Scientist: The target is a putative thyropin from Amblyomma cajennense: MTRSAPWVLVTFALIGYIYCAHTGETDCQRRRRNEQRATRNLTGLLVPECDERGEYKAIQCFGEVVGGGRPFCACYDREFGQIKGPSRKLRSCNCVREHYEWERRRGANRGDEPRCNGTSGEYNPVQCSTDQHWCVDSDTGALLGNKQAGGCSSDLSHISCGTRRL

The starting binder is a 118-residue nanobody: QVQLVETGGGLVQAGGSLRLSCATSGFTGSIFYMGWYRQAPGKERELVASIFSDGIISYADSVKGRFTISRDNAKNTISLEMNSLKPDDTAVYYCNIVLMSDFFQRNWGQGTQVTVSS

Predicted starting complex, target first:
């Protein structure tokens, strides 16, 4: 029969639990490790790209460009994997991922629906809320200039934001 | 679950030919990518030939003009026709597919041995 030192054993168990929680491998990191182990020197195979937090980077592109065209890319959620593509027409996935997250939010903190190009995955140049519109960078969604009166129900088709960051 | 079975390997003399086949099953939806790879003893696995869903085919420089990749969507099979074999082609050959639904869900078969004697 094991002899217990009740509060010493509890202390060690708690410390072990905390360390395990802080060092857990994400889905992205697990897939990256598995692919690197199996295919370490393969040119043209895609190893998943993870950020410093172990989350998927938003755009994931297949290896080297074959035949001089654009690579196949897919859009990824931070934790749950592929949410769009694969497609050779994707140029950005930041808007796609923000829209995916927006769809999952509920209540007063949902915020404005990000408006994305369905083919390229970029932010539409003009974004809007209930009562305002503004221009953004197509890749980052960063505000360009000032917000102006007139929301999503206004006719915004005439607004020109230029071709910044295309 | 996705299953891949490679067949058609064996022992052949230099200059000879083999046809490898990869039977695929256990999935729904479309295949995005198909590849043949090889791994010689003590070497890293390397790409030999590939087909994307849009029909783009690629070959390693070492096999161009000698190897031909093809697919049969009706039978869910992928083939590698290997001609003018050299001792340097000796390796375990693996097939791999990637489905349209998950860009990184890679699936490997068990491999088939190809041995080319001089």
């Amino acid at each position: 029969m094991t002899r217990s030192a009740p509060w010493v054993l509890v202390t060690f168990a708690l410390i072990g639990y905390i360390y395990c929680a802080h060092t857990g491998e994400t889905d992205c990191q697990r897939r990256r490790r598995n692919e690197q182990r199996a295919t370490r020197n393969l040119t043209g195979l895609l190893v998943p790209e993870c950020d410093e937090r172990g989350e998927y980077k938003a755009i994931q592109c297949f290896g080297e460009v074959v035949g001089g065209g654009r690579p196949f890319c897919a859009c990824y959620d931070r934790e749950f994997g592929q949410i769009k593509g694969p497609s050779r027409k994707l140029r950005s996935c930041n808007c796609v991922r923000e829209h995916y997250e927006w769809e999952r939010r509920r209540g007063a903190n949902r915020g404005d629906e990000p408006r994305c190009n369905g083919t390229s995955g970029e932010y539409n140049p003009v974004q809007c809320s209930t009562d305002q519109h503004w221009c953004v960078d197509s890749d980052t969604g960063a505000l360009l200039g000032n917000k102006q009166a007139g929301g999503c129900s206004s006719d915004l088709s005439h607004i020109s934001c230029g071709t910044r960051r295309l | 679950q996705v299953q891949l079975v490679e067949t058609g390997g064996g022992l052949v003399q230099a200059g000879g030919s083999l046809r490898l086949s990869c039977a695929t099953s256990g999935f729904t939806g479309s295949i995005f990518y198909m590849g043949w790879y090889r791994q010689a003893p003590g070497k890293e696995r390397e790409l030999v030939a590939s087909i994307f869903s849009d029909g783009i085919i690629s070959y390693a420089d070492s096999v161009k003009g000698r190897f031909t990749i093809s697919r049969d969507n009706a039978k869910n099979t992928i083939s590698l026709e290997m001609n003018s074999l050299k001792p340097d082609d000796t390796a375990v050959y693996y097939c791999n597919i990637v489905l349209m639904s998950d860009f990184f869900q890679r699936n490997w078969g068990q491999g088939t041995q190809v041995t080319v004697s001089s």

Where does it sit?

Colleague: Its CDR3 loop covers a largely hydrophobic target patch including Leu46, Phe62, Ala74, Tyr76 and Pro86, while CDR1 and CDR2 meet the target's Phe62 and Phe72. The target's Arg31, Glu35 and Arg88 supply salt bridges. All structures and outcomes here are computed predictions, unverified by measurement.

Numbering is sequential along each chain, not an antibody scheme. Mutations are always in the binder, and the residues they touch are the target's.

Scientist: What does phenylalanine 104 to leucine do? The ring rests against Leu46, Pro48, Gln60 and Tyr76.

Colleague: Predicted affinity rises, and this candidate becomes the baseline. Leucine trades Leu46 for Tyr56 and adds a backbone hydrogen bond to Tyr76. The smaller side chain probably lets the loop settle into a better bonding position.

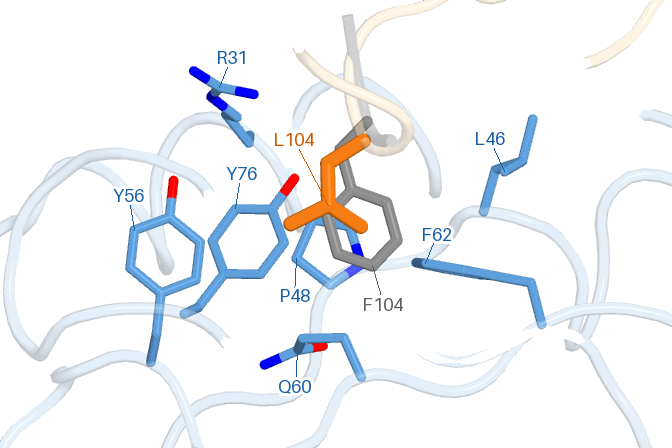
Phenylalanine 104 (gray, old) to leucine (orange, new), with target residues in blue, including Pro48, Tyr56 and Tyr76. Each close-up shows one of several predicted models, with close polar atoms joined by dashes; the text follows the consensus of the predictions, so the two can differ.

Scientist: What about aspartate 54 to alanine, aspartate 102 to tryptophan and phenylalanine 103 to isoleucine? Binder Asp54 touches Phe72 and pairs with Arg88, Asp102 bonds to Arg31 and Tyr76, and Phe103 fills the central patch.

Colleague: Predicted affinity falls sharply. The pose shifts, tryptophan meets Phe80, and isoleucine covers less of the patch. Losing both aspartate salt bridges is a likely cause, though no mutation is isolated.

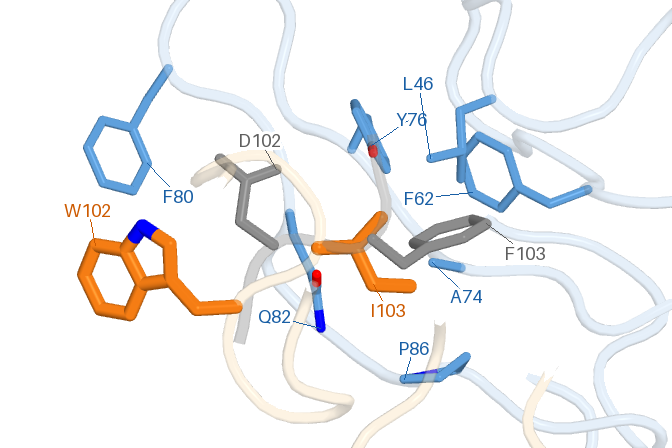
Phenylalanine 103 to isoleucine and aspartate 102 to tryptophan, with target Phe62, Phe80 and Pro86.

Scientist: And aspartate 54 to leucine with aspartate 102 to valine, replacing the same partners of Arg88 and Arg31?

Colleague: That is computed to be strongly unfavorable. No reliable pose emerges, but neither hydrophobic replacement could offer an arginine the opposite charge.

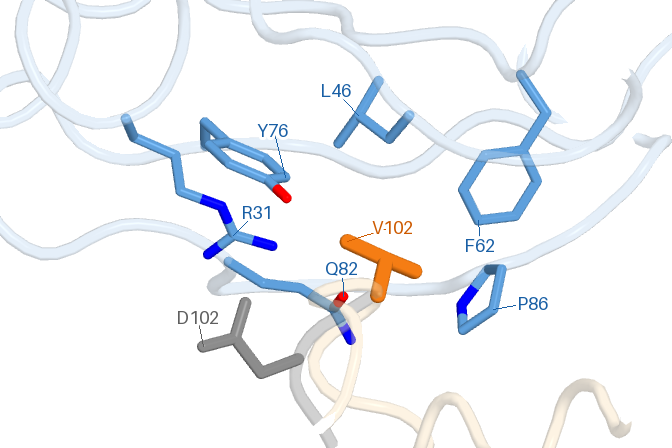
Aspartate 102 to valine, with target Arg31, Tyr76 and Gln82.

Scientist: Take methionine 100 to tyrosine and phenylalanine 103 to tryptophan. The methionine touches Pro86, the phenylalanine spans the patch, and both have backbone bonds to Gln82.

Colleague: This candidate is predicted to bind more weakly. Tyrosine preserves methionine's contacts, but tryptophan loses Leu46, Gln60, Cys73 and the Gln82 bond, suggesting that its larger ring fits poorly.

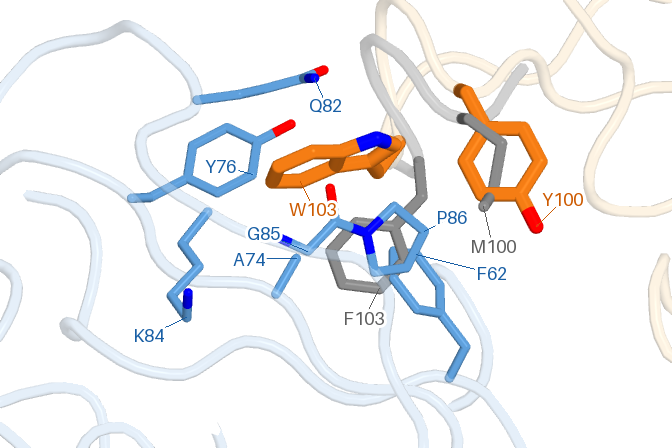
Phenylalanine 103 to tryptophan and methionine 100 to tyrosine, with target Tyr76, Gln82 and Pro86.

Scientist: How do methionine 100 to glutamate, aspartate 102 to tryptophan and phenylalanine 103 to tyrosine fare? The originals contact Pro86, Arg31 and the central patch, respectively.

Colleague: They are predicted to impair binding severely, leaving no trustworthy pose. Removing a salt bridge while bringing polar groups to a hydrophobic surface may be responsible.

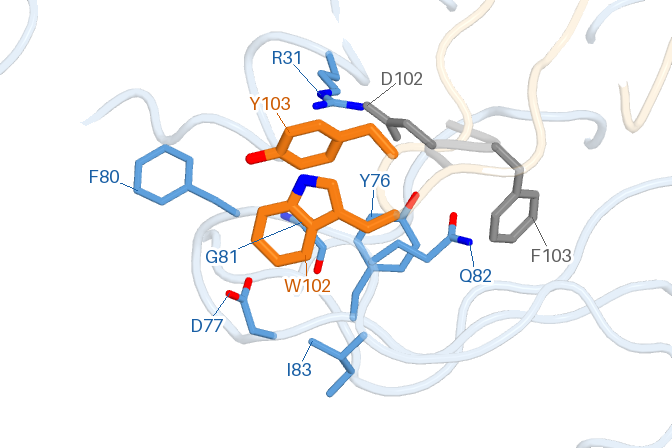
Phenylalanine 103 to tyrosine and aspartate 102 to tryptophan, overlaid on the baseline pose near target Arg31, Tyr76 and Phe80.

Scientist: Consider serine 53 to tyrosine, aspartate 54 to leucine and phenylalanine 103 to tryptophan. The serine grazes Phe72, the aspartate pairs with Arg88, and the phenylalanine occupies the patch.

Colleague: Predicted affinity falls steeply, and the binder's placement is uncertain. The lost charge and added bulk could both contribute.

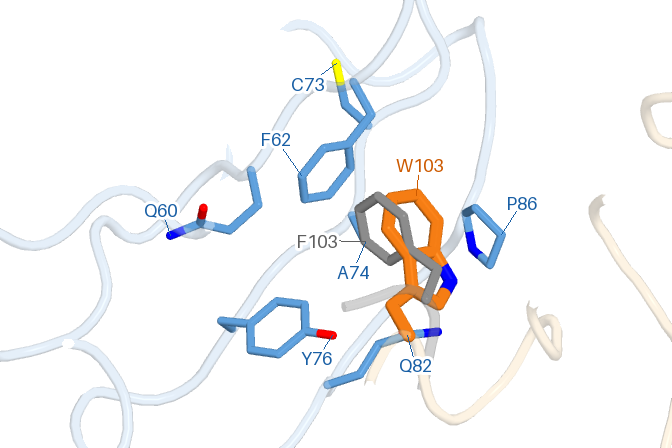
Phenylalanine 103 to tryptophan, overlaid on the baseline pose near target Phe62, Ala74 and Tyr76.

Scientist: What of serine 101 to aspartate, phenylalanine 103 to proline and leucine 104 back to phenylalanine? The serine skims Gln82, the phenylalanine covers the patch, and the leucine meets Pro48, Tyr56, Gln60 and Tyr76.

Colleague: The combination is computed to be unfavorable. Proline reaches only Phe62, Gln82 and Pro86, and the backbone bonds from binder positions 103 and 104 disappear. Proline's rigidity and missing amide hydrogen may matter, as may undoing the leucine.

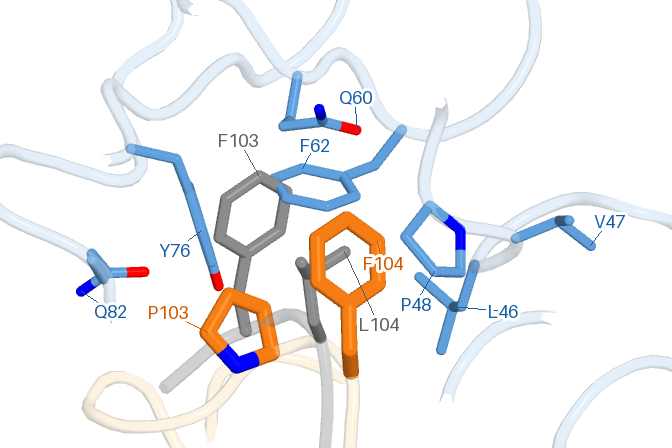
Leucine 104 to phenylalanine and phenylalanine 103 to proline, with target Pro48, Phe62 and Tyr76.

Scientist: And methionine 100 to alanine with arginine 106 to asparagine? The methionine contacts Gln82 and Pro86, while the arginine touches Leu46 and forms a salt bridge with Glu35.

Colleague: The pair is predicted to improve binding, and both join the baseline. Alanine keeps the Gln82 backbone bond and Pro86 contact, so a long side chain seems unnecessary. Asparagine hydrogen-bonds to Glu35, while binder Asp102 loses its Tyr76 bond. These contacts don't readily explain the gain.

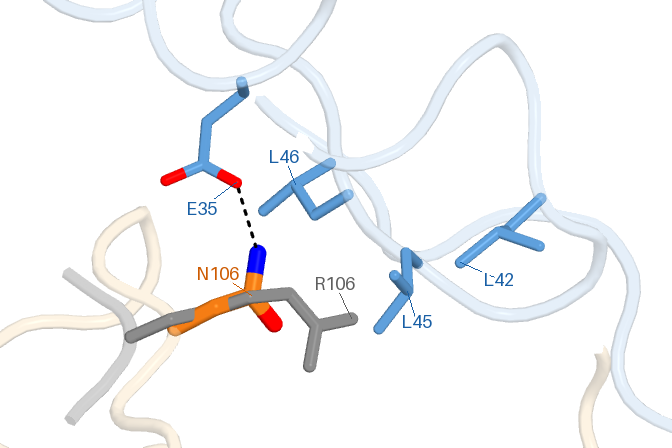
Arginine 106 to asparagine, with target Glu35, Leu45 and Leu46.

Scientist: What happens with isoleucine 56 to threonine and phenylalanine 103 to isoleucine? The old isoleucine hardly reaches Arg88, whereas the ring contacts the whole central patch.

Colleague: This candidate is predicted to bind more tightly and becomes the baseline. Threonine hydrogen-bonds to Arg88. Binder Ile103 touches fewer residues but has backbone bonds to both Tyr76 and Gln82, and binder Asp102 regains Tyr76. The framework also picks up target Thr43. Better hydrogen bonding plausibly outweighs the reduced packing, so the earlier setback involving this isoleucine may reflect its companion mutations.

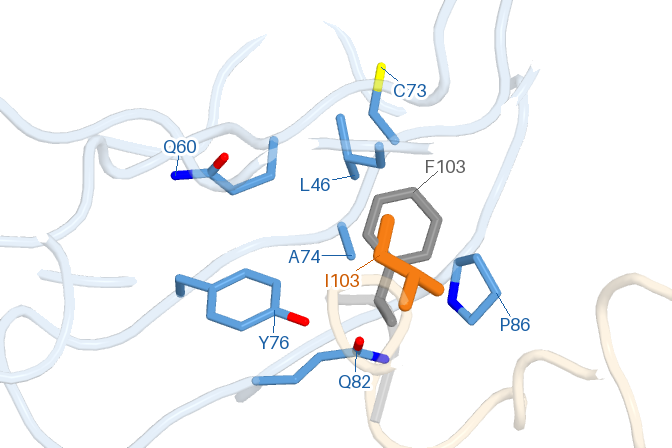
Phenylalanine 103 to isoleucine, with target Leu46, Ala74, Tyr76 and Gln82.

Scientist: How about isoleucine 103 to proline and asparagine 106 to proline? The isoleucine makes those two backbone bonds, and the asparagine bonds to Glu35 and touches Leu45.

Colleague: Predicted affinity falls. Both prolines still touch the target, but all three hydrogen bonds vanish, probably in part because proline cannot donate one.

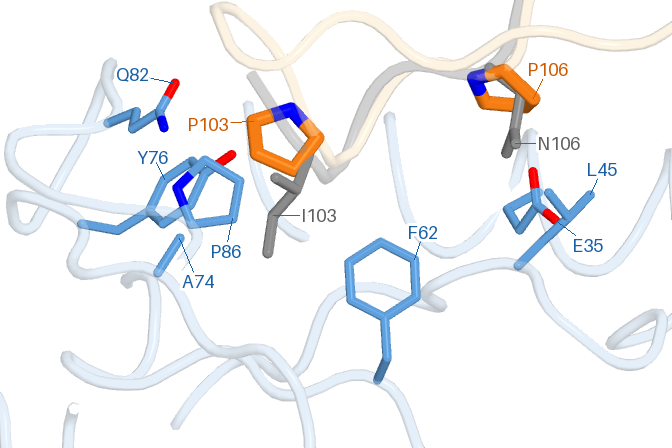
Isoleucine 103 and asparagine 106 to prolines, with target Glu35, Tyr76 and Gln82.

Scientist: Take phenylalanine 32 to leucine, isoleucine 57 to threonine and serine 58 to tyrosine. The ring lies against Phe62, Phe72 and Pro86, the isoleucine has no lasting contact, and the serine brushes Val66.

Colleague: Together they are computed to be favorable, and all enter the baseline. Leucine retains the ring's partners, tyrosine lies against Val65 and Val66, and binder Phe52 also gains Val66. The wider hydrophobic contact may explain this, though no single mutation can be credited.

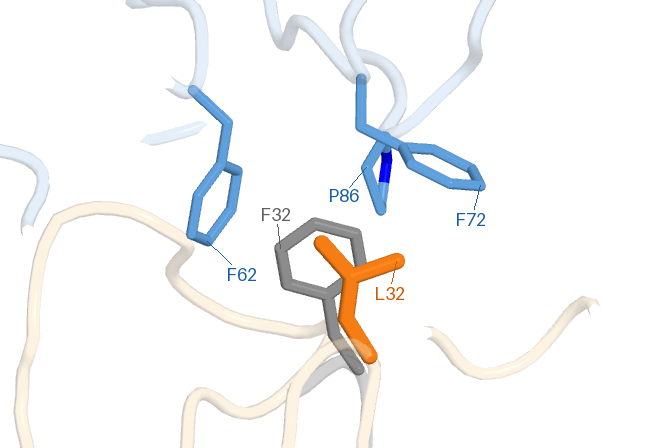
Phenylalanine 32 to leucine, with target Phe62, Phe72 and Pro86.

Scientist: What about isoleucine 103 back to phenylalanine, with asparagine 106 to glutamine? They currently hold the central patch and Glu35, respectively.

Colleague: That is predicted to impair binding. Glutamine's hydrogen bond goes to the Leu46 backbone instead of Glu35, and binder positions 102, 103 and 104 all lose bonds to Tyr76. The larger residues may nudge the loop out of alignment.

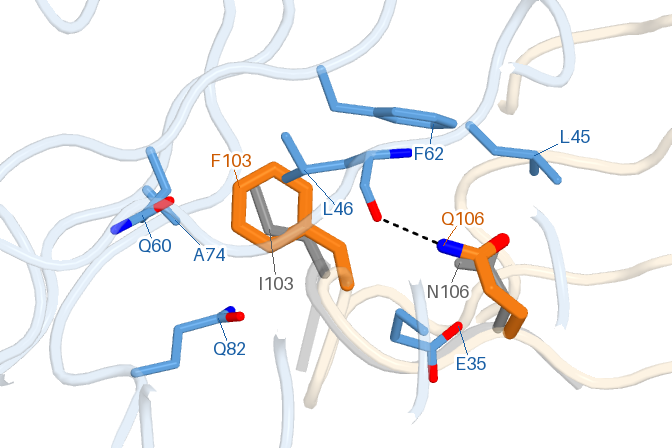
Isoleucine 103 to phenylalanine and asparagine 106 to glutamine, with target Glu35, Leu46 and Phe62.

Scientist: And serine 101 to asparagine alone? The serine only grazes Gln82.

Colleague: Predicted affinity is essentially unchanged, so the baseline keeps serine. Asparagine makes equally little contact, suggesting that this side chain contributes little.

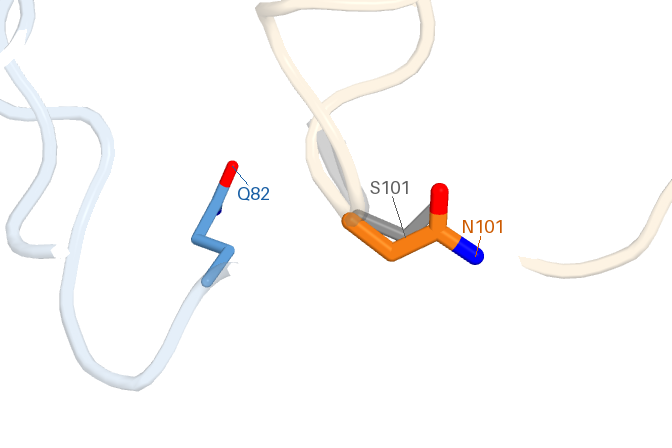
Serine 101 to asparagine, with target Gln82.

Scientist: Consider tyrosine 33 to valine and phenylalanine 52 to glutamate. Both rings touch Phe62, and the phenylalanine also meets Val66, Gly67 and Phe72.

Colleague: This candidate is predicted to bind far more weakly. Valine keeps Phe62, but glutamate gives up the ring's packing and pairs with Arg88, while binder Asp54 loses Arg88 and Phe72. Hydrophobic contact appears to be sacrificed merely to exchange one salt bridge for another.

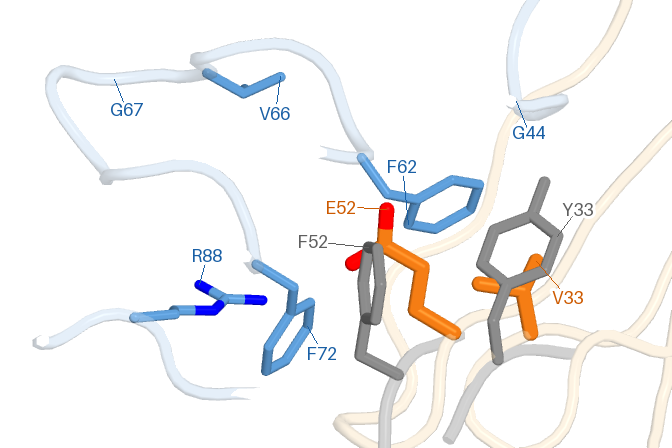
Phenylalanine 52 to glutamate and tyrosine 33 to valine, with target Phe62, Phe72 and Arg88.

Scientist: What do valine 98 to methionine, isoleucine 103 to leucine and glutamine 105 to arginine do? The valine touches Phe62, the isoleucine fills the patch, and the glutamine scarcely reaches Arg31 and Glu35.

Colleague: Predicted affinity falls markedly. Methionine and arginine keep much the same contacts. Leucine retains both backbone bonds but packs against Phe62 alone, so isoleucine's branching may fit better, although the other mutations could contribute.

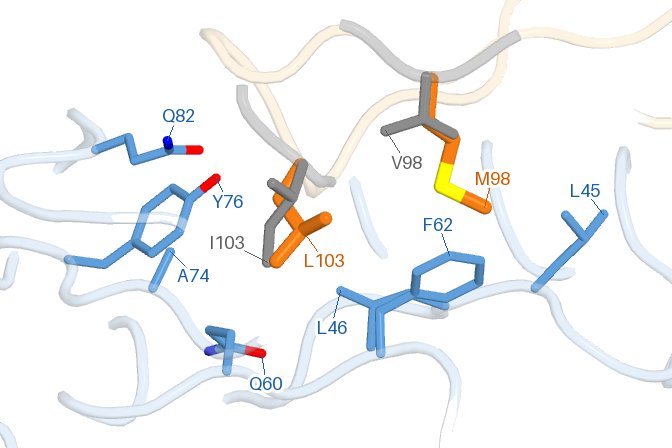
Isoleucine 103 to leucine and valine 98 to methionine, with target Leu46, Phe62 and Tyr76.

Scientist: Which design comes out best?

Colleague: The current baseline, predicted to bind far more tightly than the start. It carries Leu32, Thr56, Thr57, Tyr58, Ala100, Ile103, Leu104 and Asn106: QVQLVETGGGLVQAGGSLRLSCATSGFTGSILYMGWYRQAPGKERELVASIFSDGTTYYADSVKGRFTISRDNAKNTISLEMNSLKPDDTAVYYCNIVLASDILQNNWGQGTQVTVSS

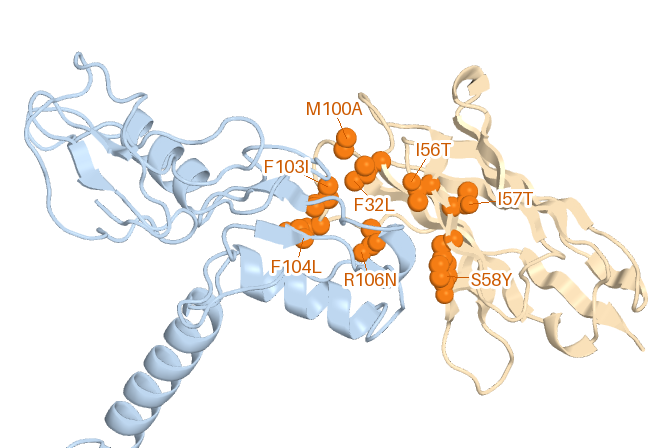
The final complex, with the target pale blue, the binder pale orange and the changed side chains as orange spheres.

Scientist: So what does this target want from a binder?

Colleague: The predictions favor medium-sized hydrophobic side chains in CDR3, with binder Ile103 and Leu104 covering the patch while backbone bonds reach target Tyr76 and Gln82. They favor aspartates at binder positions 54 and 102, facing target Arg88 and Arg31, and compact polar residues at 56 and 106, bonding to Arg88 and Glu35. Binder Leu32, Tyr33, Phe52 and Tyr58 together cover the target's Phe62, Phe72, Val65 and Val66, and alanine suffices at binder position 100.

They disfavor removing those aspartates, putting charge at binder position 52, or placing tryptophan, tyrosine, proline or leucine at 103. Most of these preferences come from combined mutations, and only leucine at 104 is shown to help the predicted binding on its own.